Substitutions in a minibinder against a Mesorhizobium DUF982 protein

A methionine lies on a target helix amid charged side chains, offering a greasy spot in otherwise polar surroundings. It belongs to a DUF982 domain-containing protein from Mesorhizobium, which a 92-residue helical minibinder was modelled against. All structures and effects here came from comparing predicted complexes, and none was measured.

Target sequence: MNCDRDGSRHSSSERITPLRRCCLRSQGVAVMRDEQFDIPVTIESERIGRPLAVTRTVQAASLLVDKWPDEKRGPKYRAALKAMMDAMEQRRAVGSARRAFAAAAKEADVFVREGRH

Starting binder: MSAEEKIKRLAEEKAAEAKKLISKGEMNADEVAKLAIEAQGAKYMILWFGEKLDEADKAGIKSEAVKRYEEAYDKLFKKYLELVKEAMKKQQ

The two are predicted to dock like this:
């Protein structure tokens, strides 16, 4: 079955639609995406400010790199970064990545809660 | 096979797959393929440094060498994330 690159209709040249992403995956090409967590992870520290609900893999990775306490970057921090990379390549379920991020937040003493409240 | 050889082979394979698929429906296809290859290279280096840091943690080793590895690890991941964000923009 053909992907619709040449589609019989006019299309914007800037689109990578859900159908095109599906076609890329069928050819075995990893598509890097900002995946959404199944539930939010709320964190808080002075560098982050008031409590922040973290809901996406790029957001989580950015916080780990830019806002994480330097002295709190241990094994869970590294596991969370790996989990974010894997999730953005669709090689890990978003729930697994979210749990790894929550574990890193607990390691760094910035964890507030997971989602349900 | 060495980690370096594995990285080269995976990068070549990903590049070929990306070019084939992106050429069918791409905007900025060459740029996306290049960014994806660079991000994969950075990812494998991140994993290597991470493994060494995990070993140091388990052994209780703290030194200037470990600190330099931590700095390299964080810098590599920052580069990886920049490449991924840029690739995501080109894919949209």
């Amino acid at each position: 079955m053909n992907c619709d690159r040449d589609g019989s209709r006019h299309s914007s040249s800037e689109r990578i639609t859900p159908l095109r992403r599906c076609c890329l995956r069928s050819q075995g090409v990893a598509v890097m995406r900002d995946e959404q967590f199944d539930i939010p992870v709320t964190i808080e520290s002075e560098r982050i400010g008031r409590p922040l609900a973290v809901t996406r893999t790029v957001q989580a990775a950015s916080l780990l790199v830019d806002k994480w306490p330097d002295e709190k970057r241990g094994p869970k921090y590294r596991a969370a970064l790996k989990a974010m990379m894997d999730a953005m390549e669709q090689r890990r379920a978003v729930g697994s990545a979210r749990r790894a991020f929550a574990a890193a937040a607990k390691e760094a003493d910035v964890f507030v809660r997971e989602g349900r409240h | 096979m060495s980690a370096e050889e594995k990285i080269k082979r995976l990068a070549e394979e990903k590049a070929a797959e990306a070019k084939k698929l992106i050429s069918k429906g791409e905007m900025n296809a060459d740029e996306v393929a290049k960014l994806a290859i660079e991000a994969q290279g950075a990812k494998y280096m991140i994993l290597w440094f991470g493994e060494k840091l995990d070993e140091a943690d388990k052994a209780g080793i703290k030194s200037e060498a470990v600190k330099r590895y931590e700095e390299a690890y964080d810098k590599l991941f920052k580069k990886y994330l920049e490449l991924v964000k840029e690739a995501m923009k080109k894919q949209q």

That methionine is the target's M85, and the binder initially faced its helix and the nearby surface with helices 3 and 4. Every substitution below is in the binder, and each step was made on, and compared with, the best design so far.

1. K24R changed a helix 1 lysine that had no steady contact with the target. Computed binding stayed about level. The binder shifted position, but the arginine found no partner either, and lysine was kept.

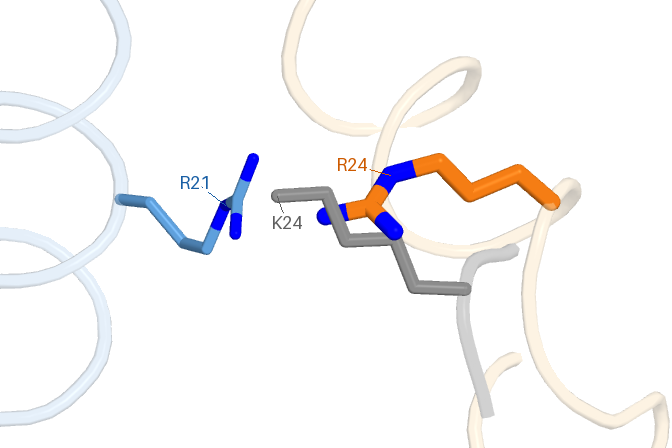
K24R near target R21, with the old side chain gray, the new one orange and target residues blue. Only one of the repeated predictions is pictured each time, with dashes for its possible hydrogen bonds; the text follows the consensus of the predictions, so the two can differ.

2. Q92G removed the side chain of the last residue, which made no lasting contact. The predicted effect was neutral. The pose moved, but glycine was equally unengaged, so Q92 stayed.

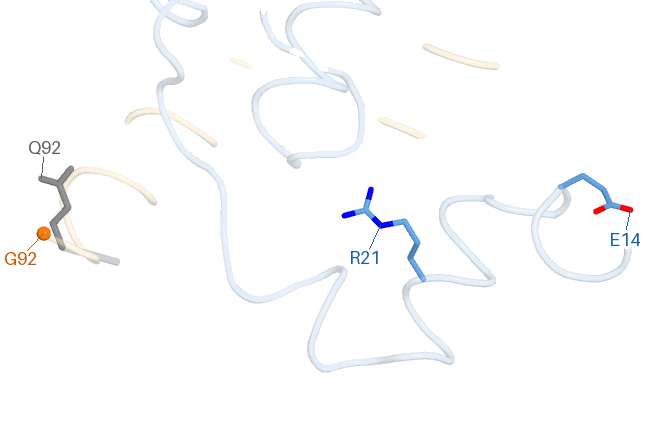
Q92G with target E14 and R21.

3. E26Q neutralized a loop glutamate with no stable partner on the target. This variant scored above the starting design and was carried forward. Q26 only grazed target Q27 in a shifted pose. Losing the charge may have helped, but so faint a contact explains little.

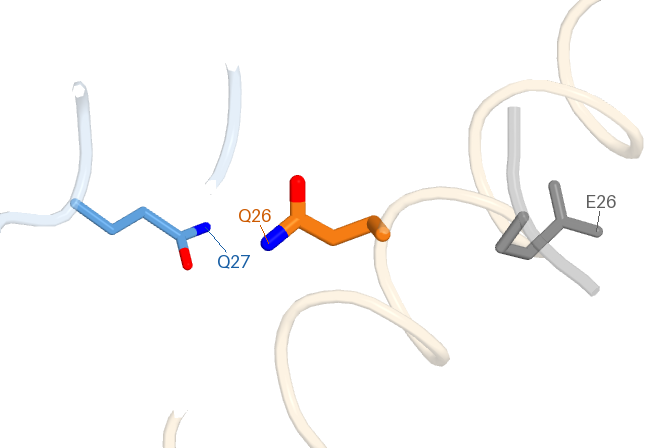
E26Q beside target Q27.

4. M88A shortened a helix 4 methionine that lay against target M32, R33, D34, V58 and M88. Computed binding went down, and methionine was retained. Alanine held none of those contacts, and the binder moved, losing the hydrogen bond from its Y73 to the backbone of target R78. New contacts elsewhere apparently could not make up for leaving this patch uncovered.

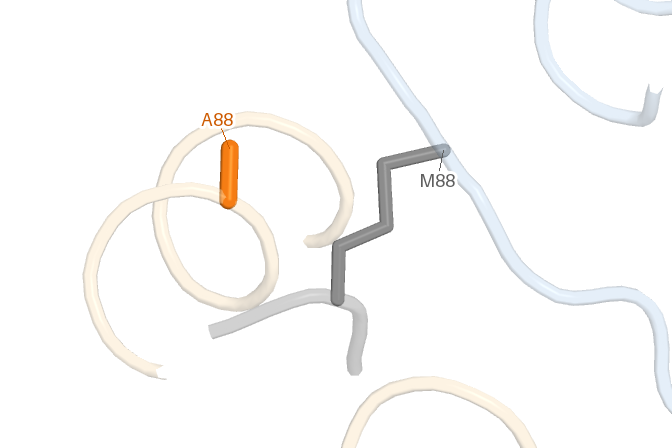
M88A, with no target residue close enough to draw.

5. M88I put a branched side chain on the same patch. It scored about even with the best design so far and was not adopted. Isoleucine still reached target M32, R33 and D34, though not V58 or M88, suggesting that a reasonably large aliphatic residue can do most of this job.

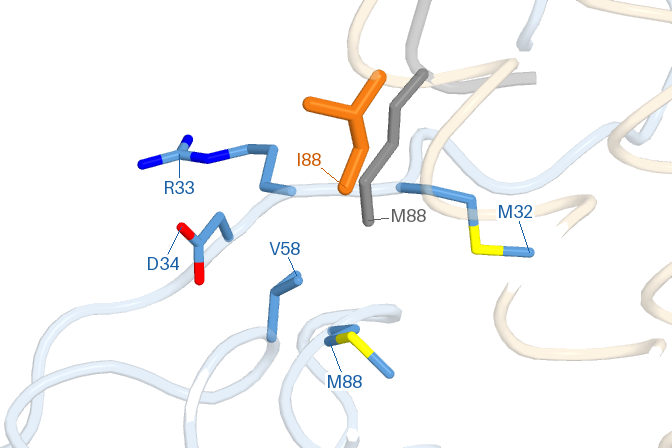
M88I with target M32, R33, D34, V58 and M88.

6. L81V trimmed a helix 4 leucine resting on target A61 and S62. The predicted effect was strongly negative, so leucine stayed. Valine reached only A61, and binder Y73 lost its hydrogen bond to the target backbone. Being shorter and less comfortable in a helix, valine probably seated helix 4 less well.

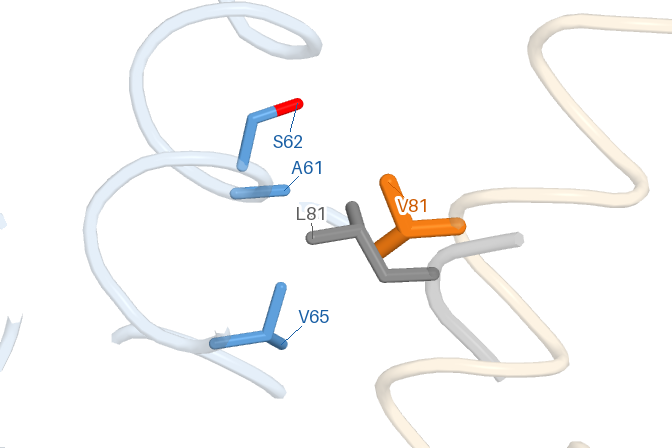
L81V facing target A61, S62 and V65.

7. F77H replaced a helix 4 phenylalanine nestled among target V65, L81 and M85. The substitution was expected to reduce affinity and was dropped. Histidine kept L81 and M85 but lost V65. Its smaller, more polar ring was probably a poorer match for this hydrophobic hollow.

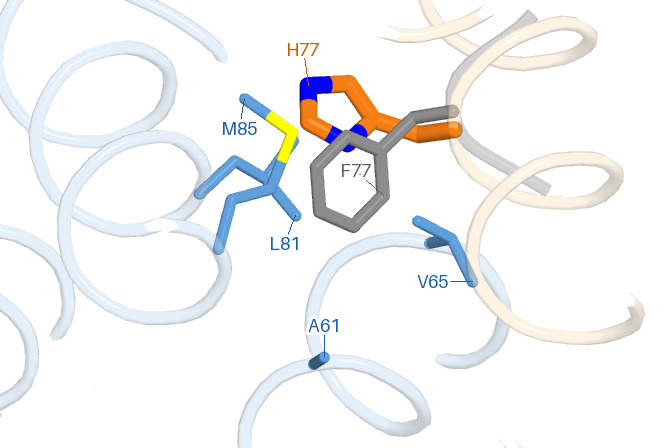
F77H among target A61, V65, L81 and M85.

8. D57E lengthened a helix 3 aspartate that touched target P75 and formed a salt bridge with target R78. Computed binding hardly moved, and D57 remained. Glutamate preserved both interactions, so the flexible arginine seemed able to meet either acid.

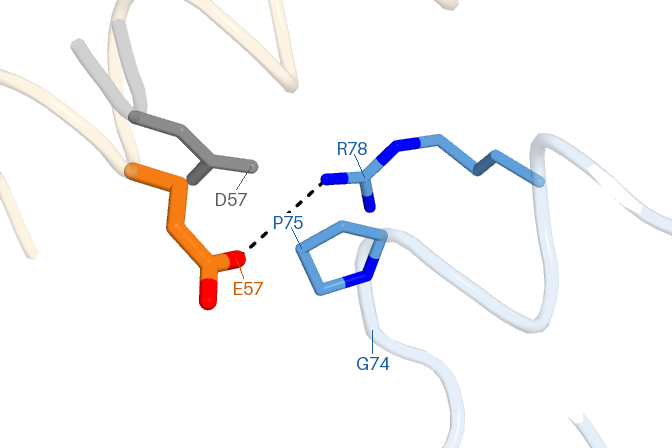
D57E with target G74, P75 and R78.

9. A33E put a charge on helix 2, where alanine had leaned on target V29. It scored below the best design so far and was discarded. Glutamate made no steady contact, plausibly because a carboxylate prefers water to the side of a valine.

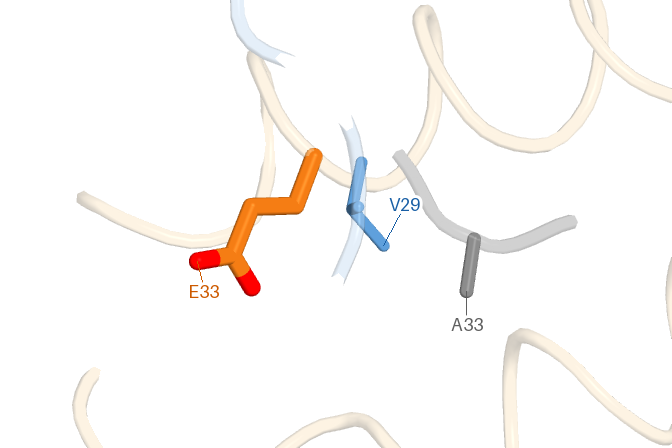
A33E next to target V29.

10. K43R changed a helix 3 lysine that lay on target M85 and E89, formed salt bridges with D86 and E89, and sat near the like charge of R91. The predicted effect was positive, and R43 was carried forward. Arginine kept M85 and the D86 bridge, exchanged E89 for packing on R91, and also neared target K82. Binder Q40 gained hydrogen bonds to target E89 and R91. Those bonds and the broad guanidinium surface may have outweighed the repulsion.

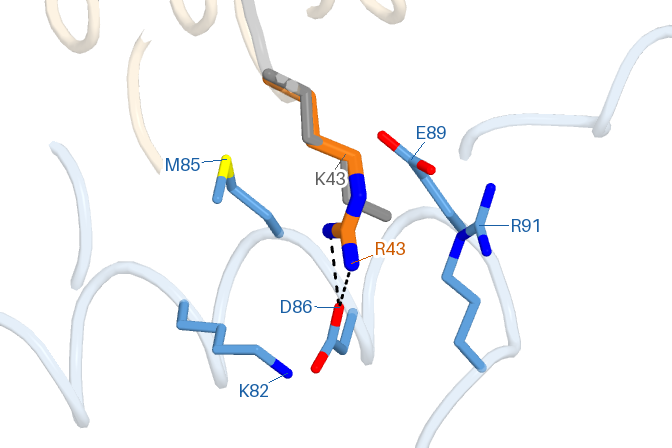
K43R with target K82, M85, D86, E89 and R91.

11. K6R altered a helix 1 lysine that did not engage the target. No real change in affinity was predicted. Arginine was just as idle, and lysine was left in place.

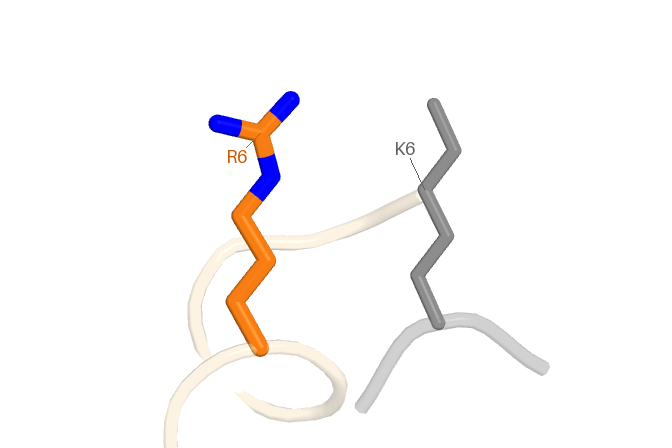
K6R, with no target residue within drawing range.

12. K90R exchanged a lysine late in helix 4 that just brushed target R20. The variant scored level and was not kept. That faint contact disappeared, suggesting it had contributed little.

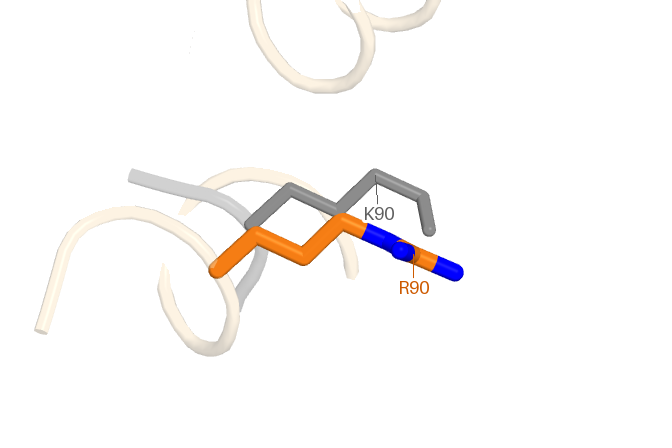
K90R, shown without target residues because none is near enough.

13. L53G removed a helix 3 leucine that lay against target R78. Computed binding went down sharply, and leucine stayed. The complex could no longer be placed reliably. Glycine offers nothing to the arginine's hydrocarbon stem and tends to loosen helices, and either could have been responsible.

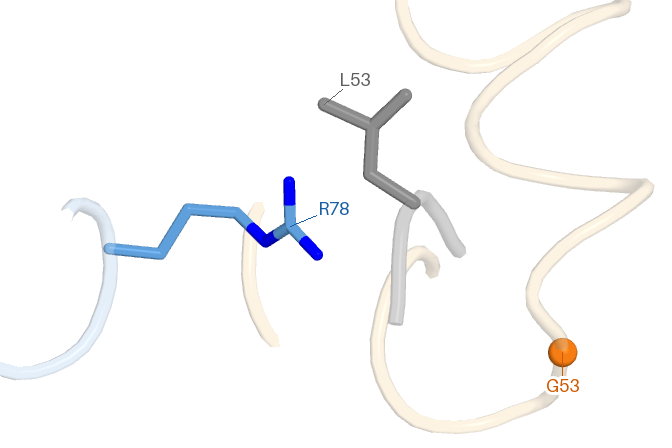
L53G with target R78.

14. R43Q + Y73S + K85D + Q92D changed four binder positions. R43 had touched target M85 and R91 and paired with D86, while Y73 lay on target R78 and L81. K85 had contacted target V58 and hydrogen-bonded to S62, and Q92 skimmed R15. The set was expected to reduce affinity greatly and was rejected. No dependable pose emerged. Losing a salt bridge and an aromatic ring while reversing a charge could explain that, but the blame cannot be divided.

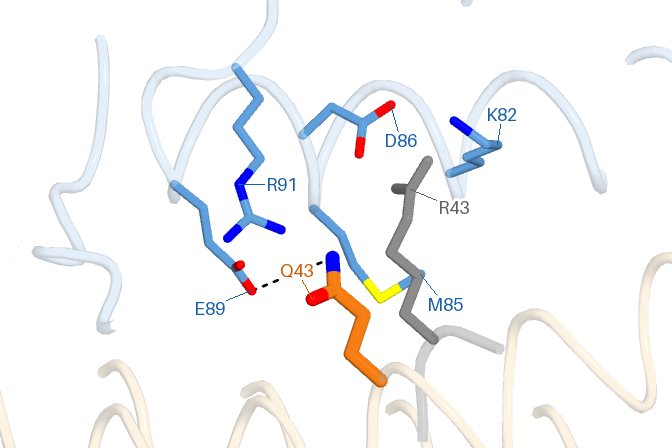
R43Q with target K82, M85, D86, E89 and R91.

15. E38S + D54E + Y73F + F77Y combined a loop substitution with three at the interface. E38 had no steady partner, D54 paired with target R78, Y73 lay on target R78 and L81, and F77 sat among target V65, L81 and M85. Computed binding went up, and all four were carried forward. Binder Y77 kept the old packing, added target A61, and hydrogen-bonded to the backbone of target L81 and M85. F73 kept only R78, while S38 and E54 had no steady contacts. In the shifted pose, binder E4 and E70 formed salt bridges with target R91 and R78 respectively, while binder Q40 lost its hydrogen bonds and V32 left target L24. A full-sized ring with a satisfied hydroxyl at 77 is an attractive explanation, but it was never tested alone.

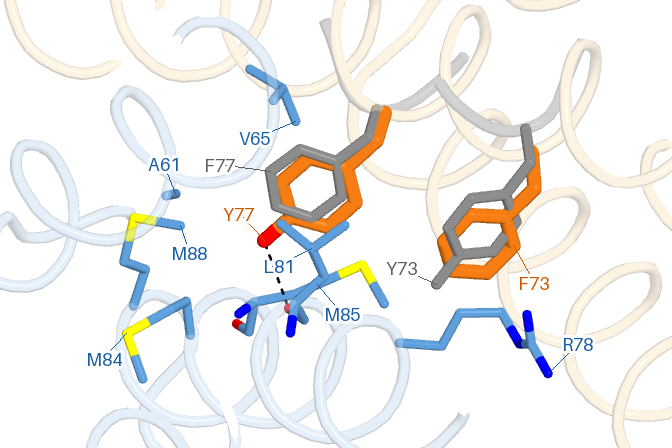
F77Y and Y73F with target A61, V65, R78, L81, M84, M85 and M88.

16. Y44M + I46M + K78E + M88W involved helices 3 and 4. Y44 had no steady contact, I46 touched target M85, K78 touched target V65, and binder M88 covered target M32, R33, D34 and V58. The variant scored far below the best design so far and was set aside. M44 stayed unengaged and M46 and E78 kept their partners, but tryptophan reached only D34. The pose moved, breaking binder E4's salt bridge and the hydrogen bonds from binder Y77 and Q91 to the backbone of target M85 and M32. The bulky indole may have fitted poorly, though the other substitutions could share the blame.

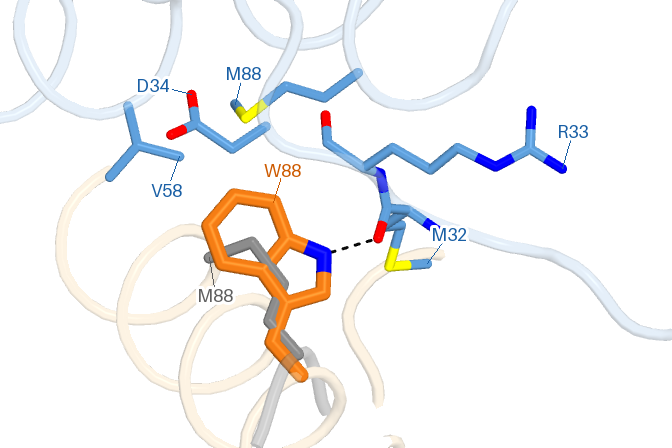
M88W with target M32, R33, D34, V58 and M88.

17. K20E reversed a helix 1 charge that had no steady target partner. The predicted effect was negligible, and K20 was retained. Glutamate made no contact either, and the bridge from binder E70 to target R78 vanished at no evident cost.

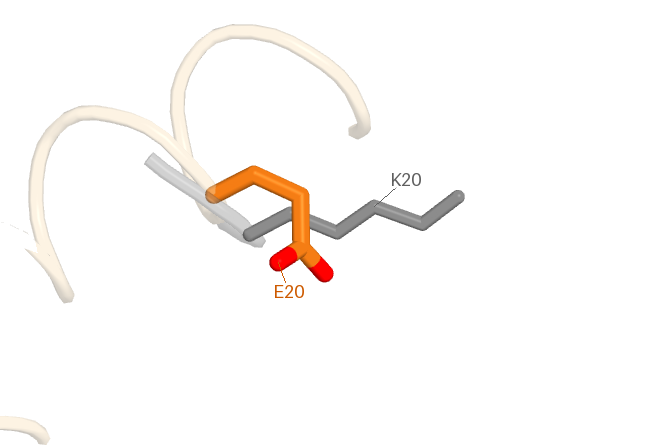
K20E, with no target residue close enough to show.

18. L53M + K78E + Y80F + A87S altered binder residues resting on target R78, V65, M85 and M32 respectively, with Y80 also hydrogen-bonded to target E89. Computed binding fell steeply, and the set was abandoned. The pose was too uncertain to read contacts from. Phenylalanine cannot make that hydrogen bond, and E78 might be repelled by target D66, but neither idea was tested separately.

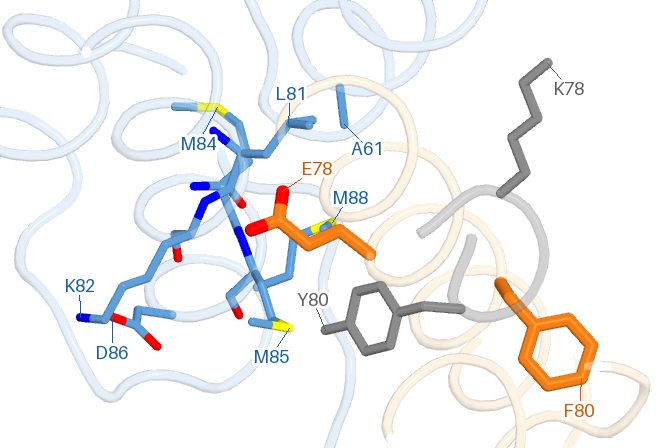
Y80F and K78E with target A61, L81, K82, M84, M85, D86 and M88.

19. I46V + K78V + Y80L + V84M changed two binder residues lying on target M85 (I46 and Y80, the latter also bonded to E89), plus K78 on target V65 and V84 on target M32. The predicted effect was heavily negative, and none was kept. No trustworthy arrangement was found. Smaller side chains around M85 may have weakened the central packing, although no single cause can be assigned.

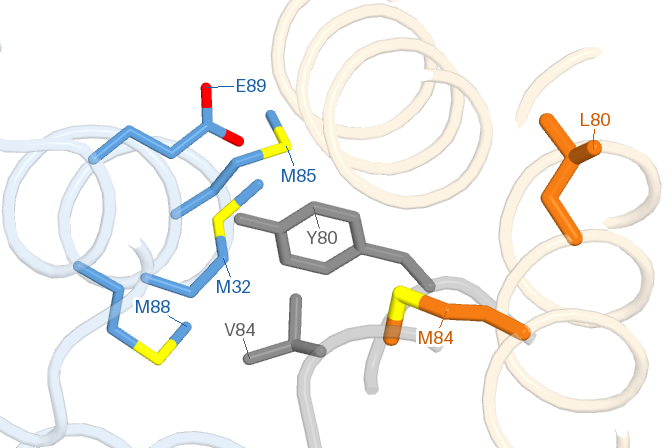
Y80L and V84M with target M32, M85, M88 and E89.

The best design overall came from step 15 and carried E26Q + E38S + K43R + D54E + Y73F + F77Y. It scored far above the start, with a confidently predicted interface.

Final binder: MSAEEKIKRLAEEKAAEAKKLISKGQMNADEVAKLAISAQGARYMILWFGEKLEEADKAGIKSEAVKRYEEAFDKLYKKYLELVKEAMKKQQ

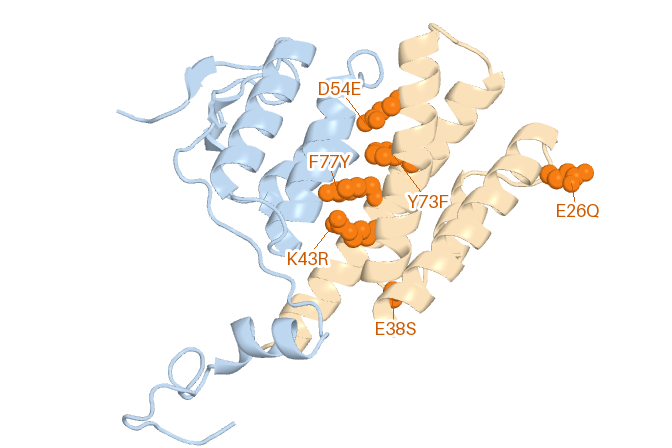
The final complex, with the target pale blue, the binder pale orange and side chains that differ from the start as orange spheres.

The predictions favor a binder that surrounds target M85 with substantial side chains, here R43, I46, L47, Y77 and Y80. Binder position 77 suited a six-membered aromatic ring in the hollow formed by target A61, V65, L81 and M85, with tyrosine adding backbone hydrogen bonds. Further along helix 4, the models preferred leucine at 81 against target A61, and methionine or isoleucine at 88 over target M32, R33 and D34.

At the edges, target R78 was met by nonpolar packing from binder L53 and F73 and by an acid at 57, either aspartate or glutamate. Arginine was favored over lysine at 43, where it paired with target D86 and E89 in the final model.

The predictions argue against glycine at binder position 53, histidine at 77, valine at 81, alanine at 88 and glutamate at 33. Tryptophan at 88 and replacements of K78 or Y80 are suspect, but appeared only in combinations. Swaps at binder positions 6, 20, 24, 90 and 92 made little computed difference.